Designing a nanobody against an S1C family serine protease

The target is an S1C family serine protease from Micromonospora maritima, possibly a single domain of it: MAWTDRRRRPVHALRSAATAIRVVPAATGTIDSFSAGVGGVSSSVVTVTADGADGSALGSGIVLDTDGLILTNAHVVAAGSRFSVRLADGRTASATLVGSDAAADIALLRAGDLAGLTPAVLGSDATLRVGDAVLAFGSPLGLAGTVTSGIVSALDRPVDDMTGLIQTDAAINHGNSGGALVDTAGRVVGINVAIATTGQDEGSIGLGFAIPVDTVRAVVTRLTRGEEPA

The starting nanobody, numbered sequentially along its chain: QVQLQESGGGLVQAGGSLRLSCAASGRTSSIVLMAWFRQTPGKEREFVAAIDPALGSTLYADSVKGRLTISRGNAKNTVSLQMNVLKPDDTAVYYCAAPTLRGGISKTYWGQGTQVTVSS

The two are predicted to dock like this:
């Protein structure tokens, strides 16, 4: 229905809401939840680089524990054999592949020799409803324009072999793909996946997806079994 | 992969109507959106309309609001663009586009385009 479609924040309406800085309201009240979520989430989002013989790929990733477990996309790690991460504070480390699941587009890296890591706070996508407010975080930069706002547009969406996807009108582009989709409390509910809409910047036209965090938990559990001491 | 085939272009008088169609084939389960873009020589492609094939929701550029209607076609994996009250400014090559998502990788597939010419 045309009326319902116009309530989904069409691309032209997104121009007024595309400034990520305006996601943090100037007003008081619940501003501390958003401010804490922005600061905490940015500290847990990293840049992932995969280098190979045919070039390199860049993506975002999420710190999962204090020992350097990093969540990223499988398609990023598939681009190379040498991996590194860059934290929001500028520190870098090499990383080794723990495992990947191409069907879910999830991979895990272990970054070495990093102290003082800030693991992401994981929530659950089981509590999400269509219309819930969300923020999309990315890094390579951690600067203005790496945080975008929107709502949950749909849940449980299958696309090809991927199931259970979260759909959002938060702007998800190359800069925040592989980063975190969070709720208003700053808890991660999904992992951003950008779609290409034009040929120029592969930007969003108000349609983005996220891998549900509960899927991430299941994959992480499976992929880390081989690291258990016995 | 995905292939797109447009049809329905042609010459029409100002104030007239035209219906474009786009049929998708190949790995159509990877399609997340079907859209129309248009391009005049020397300009960048302009977004016209999009439809989410799973939800049925639609999105339009302001420049075509109220005159153009995107809908699912009768055939599987087909969308159409009903174009009414056409103006000379609507003259362009119209491209069907399908953003896809497969294994976390997004790629947009394009048709070859169909010419729409609106004469005074």
């Amino acid at each position: 229905m045309a009326w319902t479609d116009r309530r989904r924040r069409p691309v032209h309406a997104l121009r007024s809401a595309a400034t990520a800085i305006r996601v943090v309201p100037a007003a008081t009240g619940t501003i501390d939840s958003f401010s804490a979520g922005v600061g905490g989430v940015s500290s847990s989002v990293v840049t992932v680089t995969a280098d190979g013989a045919d070039g390199s790929a860049l993506g975002s990733g999420i710190v999962l524990d204090t020992d350097g477990l990093i969540l990223t996309n499988a398609h990023v790690v598939a681009a190379g054999s040498r991996f590194s991460v860059r934290l929001a504070d500028g520190r870098t480390a090499s990383a080794t592949l723990v495992g990947s699941d191409a069907a879910a587009d999830i991979a895990l890296l272990r970054a070495g020799d990093l102290a003082g890591l800030t693991p992401a706070v994981l929530g659950s996508d089981a509590t999400l409803r269509v219309g819930d407010a969300v923020l999309a975080f990315g890094s390579p930069l951690g600067l203005a324009g790496t945080v975008t706002s929107g709502i949950v547009s749909a849940l449980d969406r299958p696309v090809d072999d991927m199931t259970g996807l979260i759909q959002t009108d938060a702007a998800i582009n190359h800069g925040n793909s592989g980063g975190a989709l969070v709720d208003t409390a700053g808890r991660v509910v999904g992992i951003n996946v950008a779609i290409a809409t034009t040929g120029q910047d592969e930007g969003s036209i108000g349609l983005g997806f996220a891998i549900p965090v509960d899927t991430v938990r299941a994959v992480v559990t499976r992929l880390t079994r081989g690291e258990e001491p016995a | 992969q995905v292939q797109l085939q447009e049809s329905g272009g042609g010459l029409v008088q100002a104030g007239g109507s035209l219906r474009l169609s786009c049929a998708a084939s190949g790995r159509t389960s990877s399609i997340v959106l079907m859209a129309w873009f248009r391009q005049t020589p020397g300009k960048e492609r302009e977004f016209v309309a999009a439809i989410d094939p799973a939800l049925g929701s639609t999105l339009y550029a302001d420049s075509v609001k109220g005159r153009l209607t995107i809908s699912r076609g009768n055939a599987k994996n087909t969308v159409s663009l009903q174009m009414n009250v056409l103006k000379p400014d609507d003259t362009a090559v119209y491209y069907c586009a399908a953003p896809t998502l497969r294994g976390g990788i997004s790629k947009t597939y394009w048709g070859q385009g169909t010419q729409v010419t609106v004469s005074s």

All structures and binding effects here come from computation, not measurement.

1. In the nanobody's CDR2, Asp52 forms a salt bridge with target Arg157 and a hydrogen bond with target Gln167. Is D52E predicted to be deleterious to binding? Result: Yes, severely, and the starting design remains the incumbent. No reliable binding pose emerges. Glutamate keeps the charge, so its extra length probably misplaces the carboxylate.

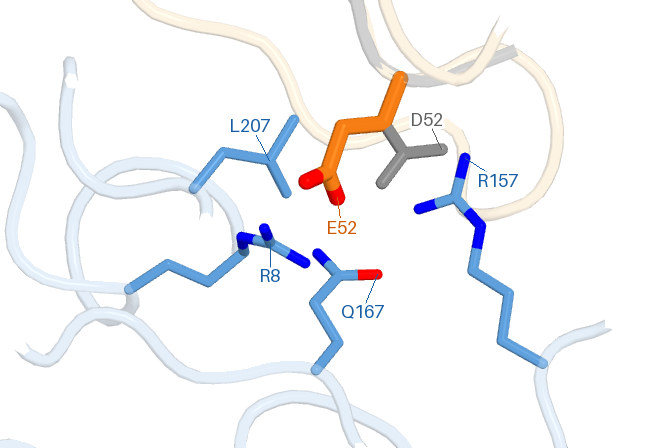
D52E overlaid on the earlier pose near target Arg157 and Gln167, with the old side chain gray, the new one orange and target residues blue. Here and below, any dashes link polar atoms that lie close in one sampled model; the discussion ignores those that don't recur across predictions.

2. Ser29 in CDR1 hydrogen-bonds to target Asp160, including a link between their backbones. Would you call S29D a gain or a loss for binding? Result: Seemingly a large loss, as the model cannot place this variant with confidence. A negative charge beside target Asp160 and Asp161 is likely repelled.

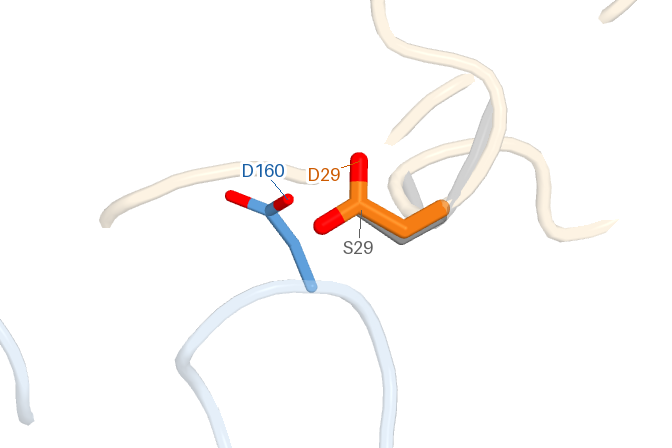
S29D overlaid on the earlier pose beside target Asp160.

3. S29K+S57G changes the same serine, along with Ser57 in CDR2, which has no stable contact. Would this variant bind better or worse than the incumbent? Result: Better, by prediction, and both substitutions carry forward. Lys29 keeps the backbone bond and rests against target Asp160. The pose shifts, Gly57 grazes target Trp3 and Thr4, and binder Leu59 meets Trp3. A positive charge plausibly suits the acidic loop, though neither substitution is tested alone.

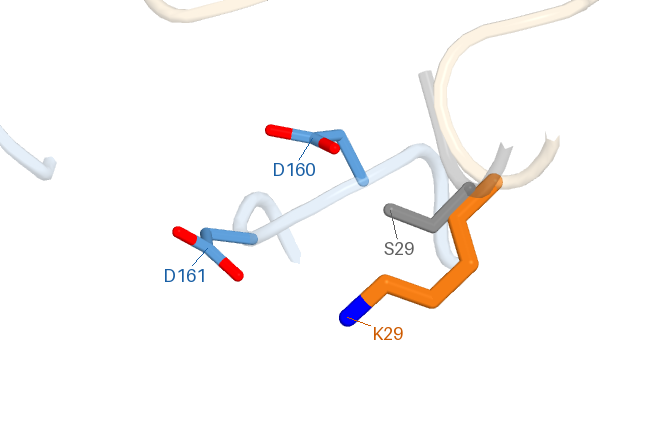
S29K with target Asp160 and Asp161.

4. Ala54 in CDR2 only brushes target Arg157. Might A54Y make the nanobody a weaker binder? Result: It is predicted to be stronger, in fact, and becomes the incumbent. Tyr54 lies against target Arg157 and Pro158. As the pose adjusts, binder Leu55 reaches target Ala154, while binder Leu101 loses target Ile195. The ring probably covers arginine and proline surfaces that alanine is too small to reach.

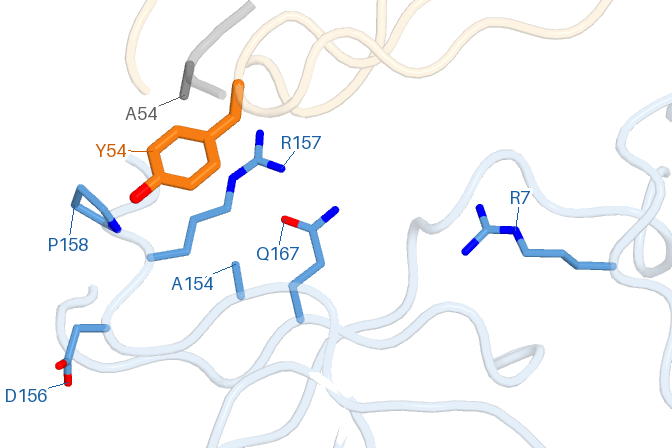
A54Y with target Ala154, Asp156, Arg157 and Pro158.

5. Does Y54E, replacing the ring that sits on target Arg157 and Pro158, undermine what the incumbent does well? Result: Yes, predicted binding is worse, so tyrosine stays. Glu54 still touches Arg157 but loses Pro158 and forms no salt bridge. A broad surface seems more useful here than an opposite charge.

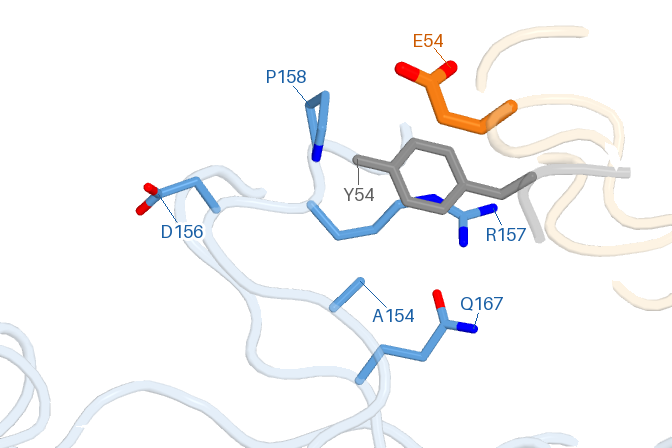
Y54E with target Asp156, Arg157 and Pro158.

6. Leu33 in CDR1 contacts target Ile205 and Leu207, and Leu59 in CDR2 contacts target Trp3 and Ile205. Ser106 in CDR3 lies against target Ile195 and Ala196, hydrogen-bonding to the latter's backbone. Is L33M+L59Y+S106K deleterious? Result: Yes, strongly so in the prediction. Met33 keeps its partners, Tyr59 keeps only Ile205, and Lys106 trades the Ala196 bond for one to target His174. The pose moves, separating binder Leu101 from target Phe209 and binder Trp110 from target Thr198. The larger side chains may push the nanobody out of position, but no single one can be blamed.

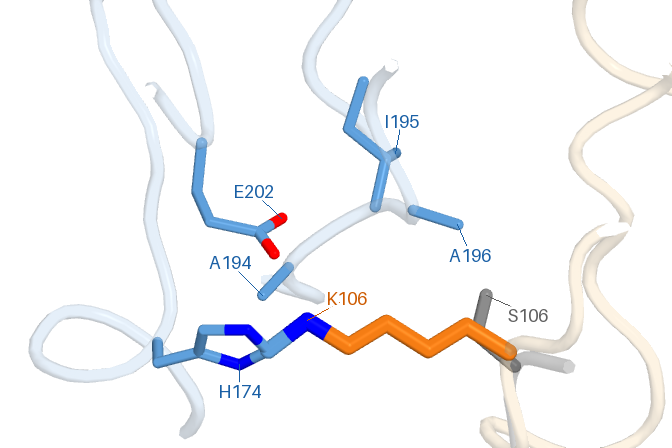
S106K with target His174, Ile195 and Ala196.

7. Gly103 in CDR3 makes only faint contact with target Ala102, Asp105 and Met162. In your view, is G103S a gain or a loss? Result: A predicted gain, and it joins the incumbent. Ser103 hydrogen-bonds to target Asp161, with the backbone also taking part. Salt bridges from binder Arg27 to Asp161 and from binder Arg102 to target Asp160 disappear. A small, well-placed hydrogen-bond donor apparently outweighs them.

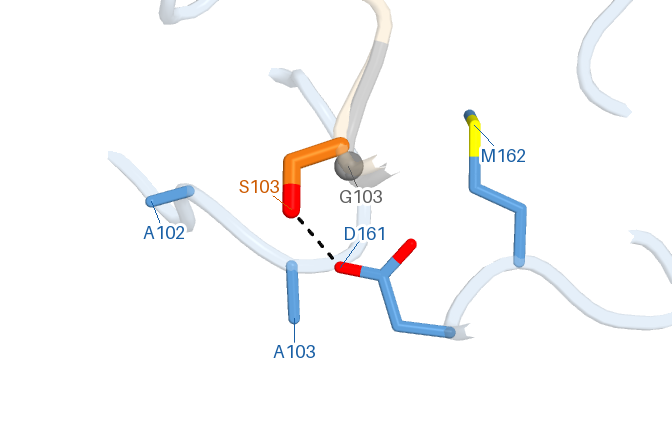
G103S with target Ala102, Ala103, Asp161 and Met162.

8. Val32 in CDR1 nestles among target Val159, Ile195, Leu207 and Phe209, with a backbone hydrogen bond to target Arg157, while binder Ser103 holds target Asp161. Would V32M+S103M bind better or worse than the incumbent? Result: Far worse in the model, which finds no convincing pose. Methionine may overfill the hydrophobic patch at position 32, and it lacks the hydroxyl at 103. Either or both could be responsible.

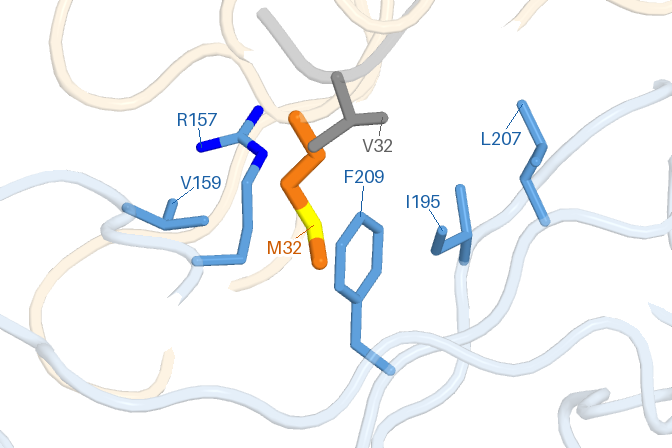
V32M with target Arg157, Val159, Ile195, Leu207 and Phe209.

9. Binder Ser30 rests on target Asp160, Asp52 pairs with target Arg157 and Gln167, and Ser103 bonds to target Asp161. Can you tell me whether S30Y+D52S+S103I weakens binding? Result: Yes, greatly, by prediction, leaving no trustworthy pose. Removing a salt-bridging charge and adding bulk beside the acidic loop are both plausible causes, and this variant cannot separate them.

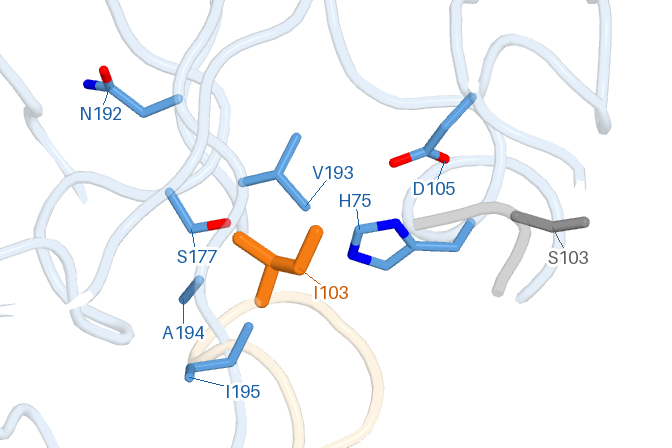
S103I overlaid on the earlier pose with target His75, Asp105, Val193 and Ile195.

10. Binder Leu33 contacts target Ile205 and Leu207, Gly57 has no lasting partner, and Leu59 now only skims Ile205. Does L33Q+G57S+L59V undermine the incumbent? Result: No, it is predicted to build on it, and all three substitutions carry forward. Gln33 keeps Leu207 and hydrogen-bonds to the backbone of Ile205. Val59 and the binder's framework Phe47 settle against Ile205, while the restored Ser57 has no stable contact. Engaging both the backbone and the side chain of Ile205 may explain the gain, though the credit is shared.

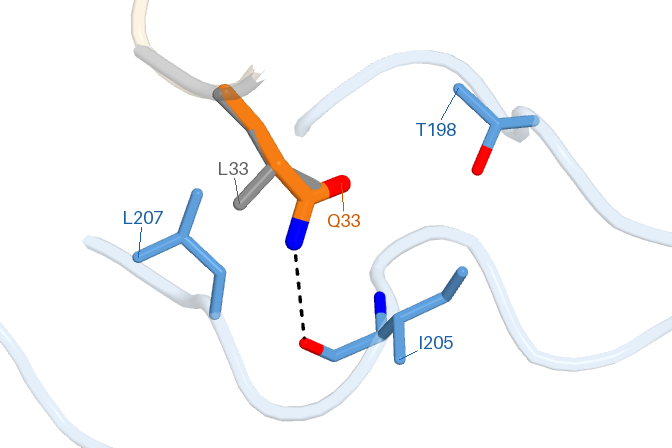
L33Q with target Thr198, Ile205 and Leu207.

11. Binder Tyr54 covers target Arg157 and Pro158, Val59 touches target Ile205, and Arg102 in CDR3 leans on target Asp160. Is Y54F+V59L+R102E deleterious? Result: Yes, predicted binding declines. Phe54 keeps the ring's contacts and adds target Ala154, but Leu59 loses Ile205, Glu102 hardly reaches Asp160, and binder Gln33 slips off target Leu207. Charge repulsion and looser packing are likelier causes than the missing hydroxyl, although none is isolated.

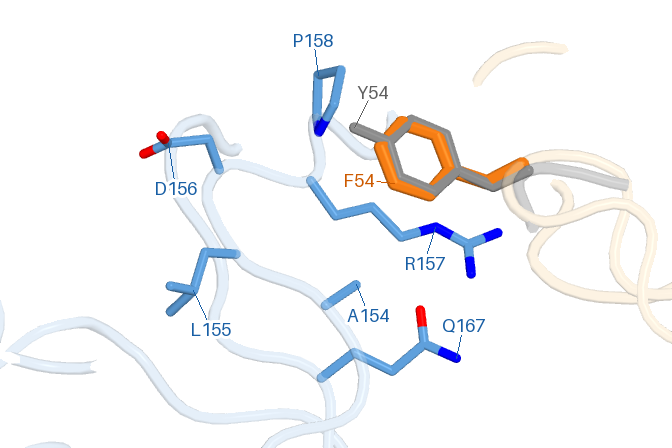
Y54F with target Ala154, Asp156, Arg157 and Pro158.

12. Arg27 in CDR1 forms a salt bridge with target Asp160, and binder Gln33 holds target Ile205 and Leu207. Leu101 in CDR3 sits among target Met162, Val193, Ile195 and Phe209. Is R27F+Q33L+L101T a gain or a loss? Result: Seemingly a heavy loss, with no dependable pose predicted. Earlier designs accommodate Leu33, so suspicion falls more on the missing charge at 27 and the smaller, polar threonine in a hydrophobic site.

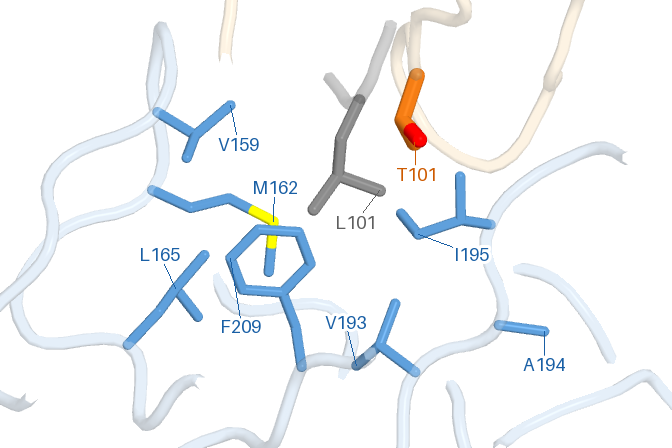
L101T overlaid on the earlier pose with target Met162, Val193, Ile195 and Phe209.

13. Binder Leu101 occupies that same hydrophobic site, and Gly104 in CDR3 makes a backbone hydrogen bond to target His75. Would L101F+G104S bind better or worse than the incumbent? Result: Much worse, by prediction. Phe101 gains target Val159 but loses Phe209. Ser104 touches His75 and bonds to target Asp105, but the backbone bond is gone. Binder Val32 also loses target Ile195, and binder Gln33 loses target Leu207. The added bulk may disturb neighboring packing, though either substitution could be the cause.

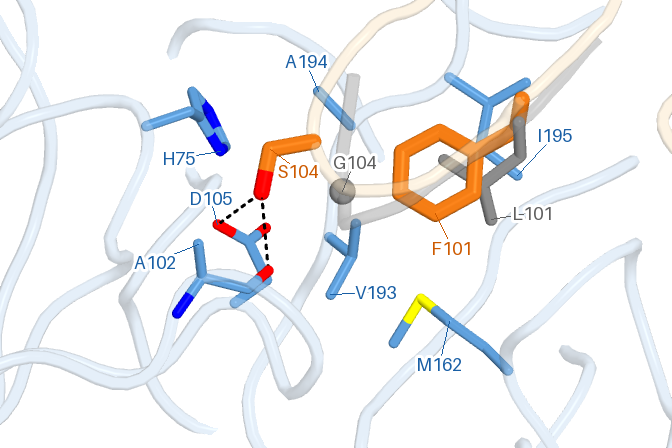
L101F+G104S with target His75, Asp105, Met162, Val193 and Ile195.

14. Binder Lys29 bonds backbone to backbone with target Asp160, and Tyr54 lies on target Arg157 and Pro158. Might K29I+Y54F make a weaker binder? Result: Yes, a far weaker one in the prediction, without a credible pose. Phe54 keeps its contacts in variant 11, which tentatively points to Ile29. This uncharged, branched side chain may fit poorly beside the acidic loop.

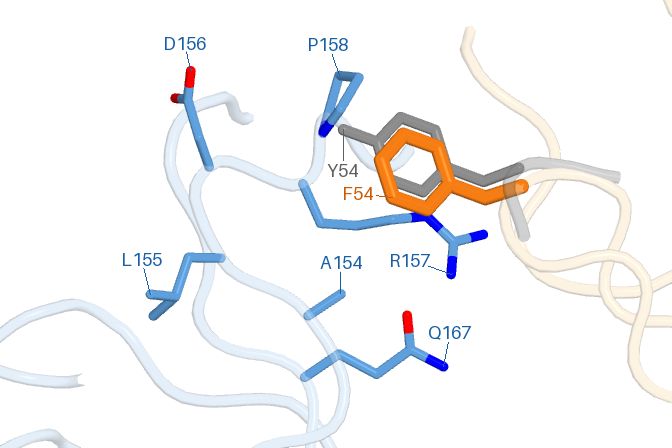
Y54F with target Ala154, Arg157, Pro158 and Gln167.

The best design is variant 10, which differs from the start by S29K+L33Q+A54Y+L59V+G103S. It has a confidently modelled interface and is predicted to bind far better than the starting nanobody.

Its sequence: QVQLQESGGGLVQAGGSLRLSCAASGRTKSIVQMAWFRQTPGKEREFVAAIDPYLGSTVYADSVKGRLTISRGNAKNTVSLQMNVLKPDDTAVYYCAAPTLRSGISKTYWGQGTQVTVSS

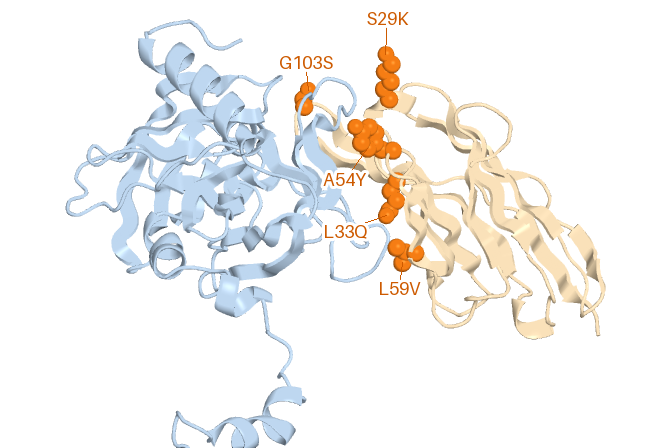
The final complex, with the target pale blue, the binder pale orange and side chains that differ from the start as orange spheres.

What does this target want from a binder? Around its Asp160 and Asp161, the predictions favor positive or small polar side chains: binder Arg27, Lys29, Ser30, Arg102 and Ser103. At target Arg157 they favor the short carboxylate of Asp52, plus an aromatic ring at binder position 54 that also covers target Pro158.

The target's hydrophobic surface of Val159, Met162, Val193, Ile195, Leu207 and Phe209 appears best served by the aliphatic binder residues Val32 and Leu101. Target Ile205 suits a hydrogen bond from Gln33 and packing from Val59 and Phe47. Binder Gly104 and Ser106 supply hydrogen bonds to target His75 and Ala196, and framework Phe37 rests on target Thr198.

The predictions argue against negative charge near the acidic loop, lengthening Asp52, and glutamate at binder position 54. Variants that enlarge binder residues 32, 101, 103, 104 or 106 beyond their final size also fare badly, although each carries more than one substitution, so those warnings are less certain.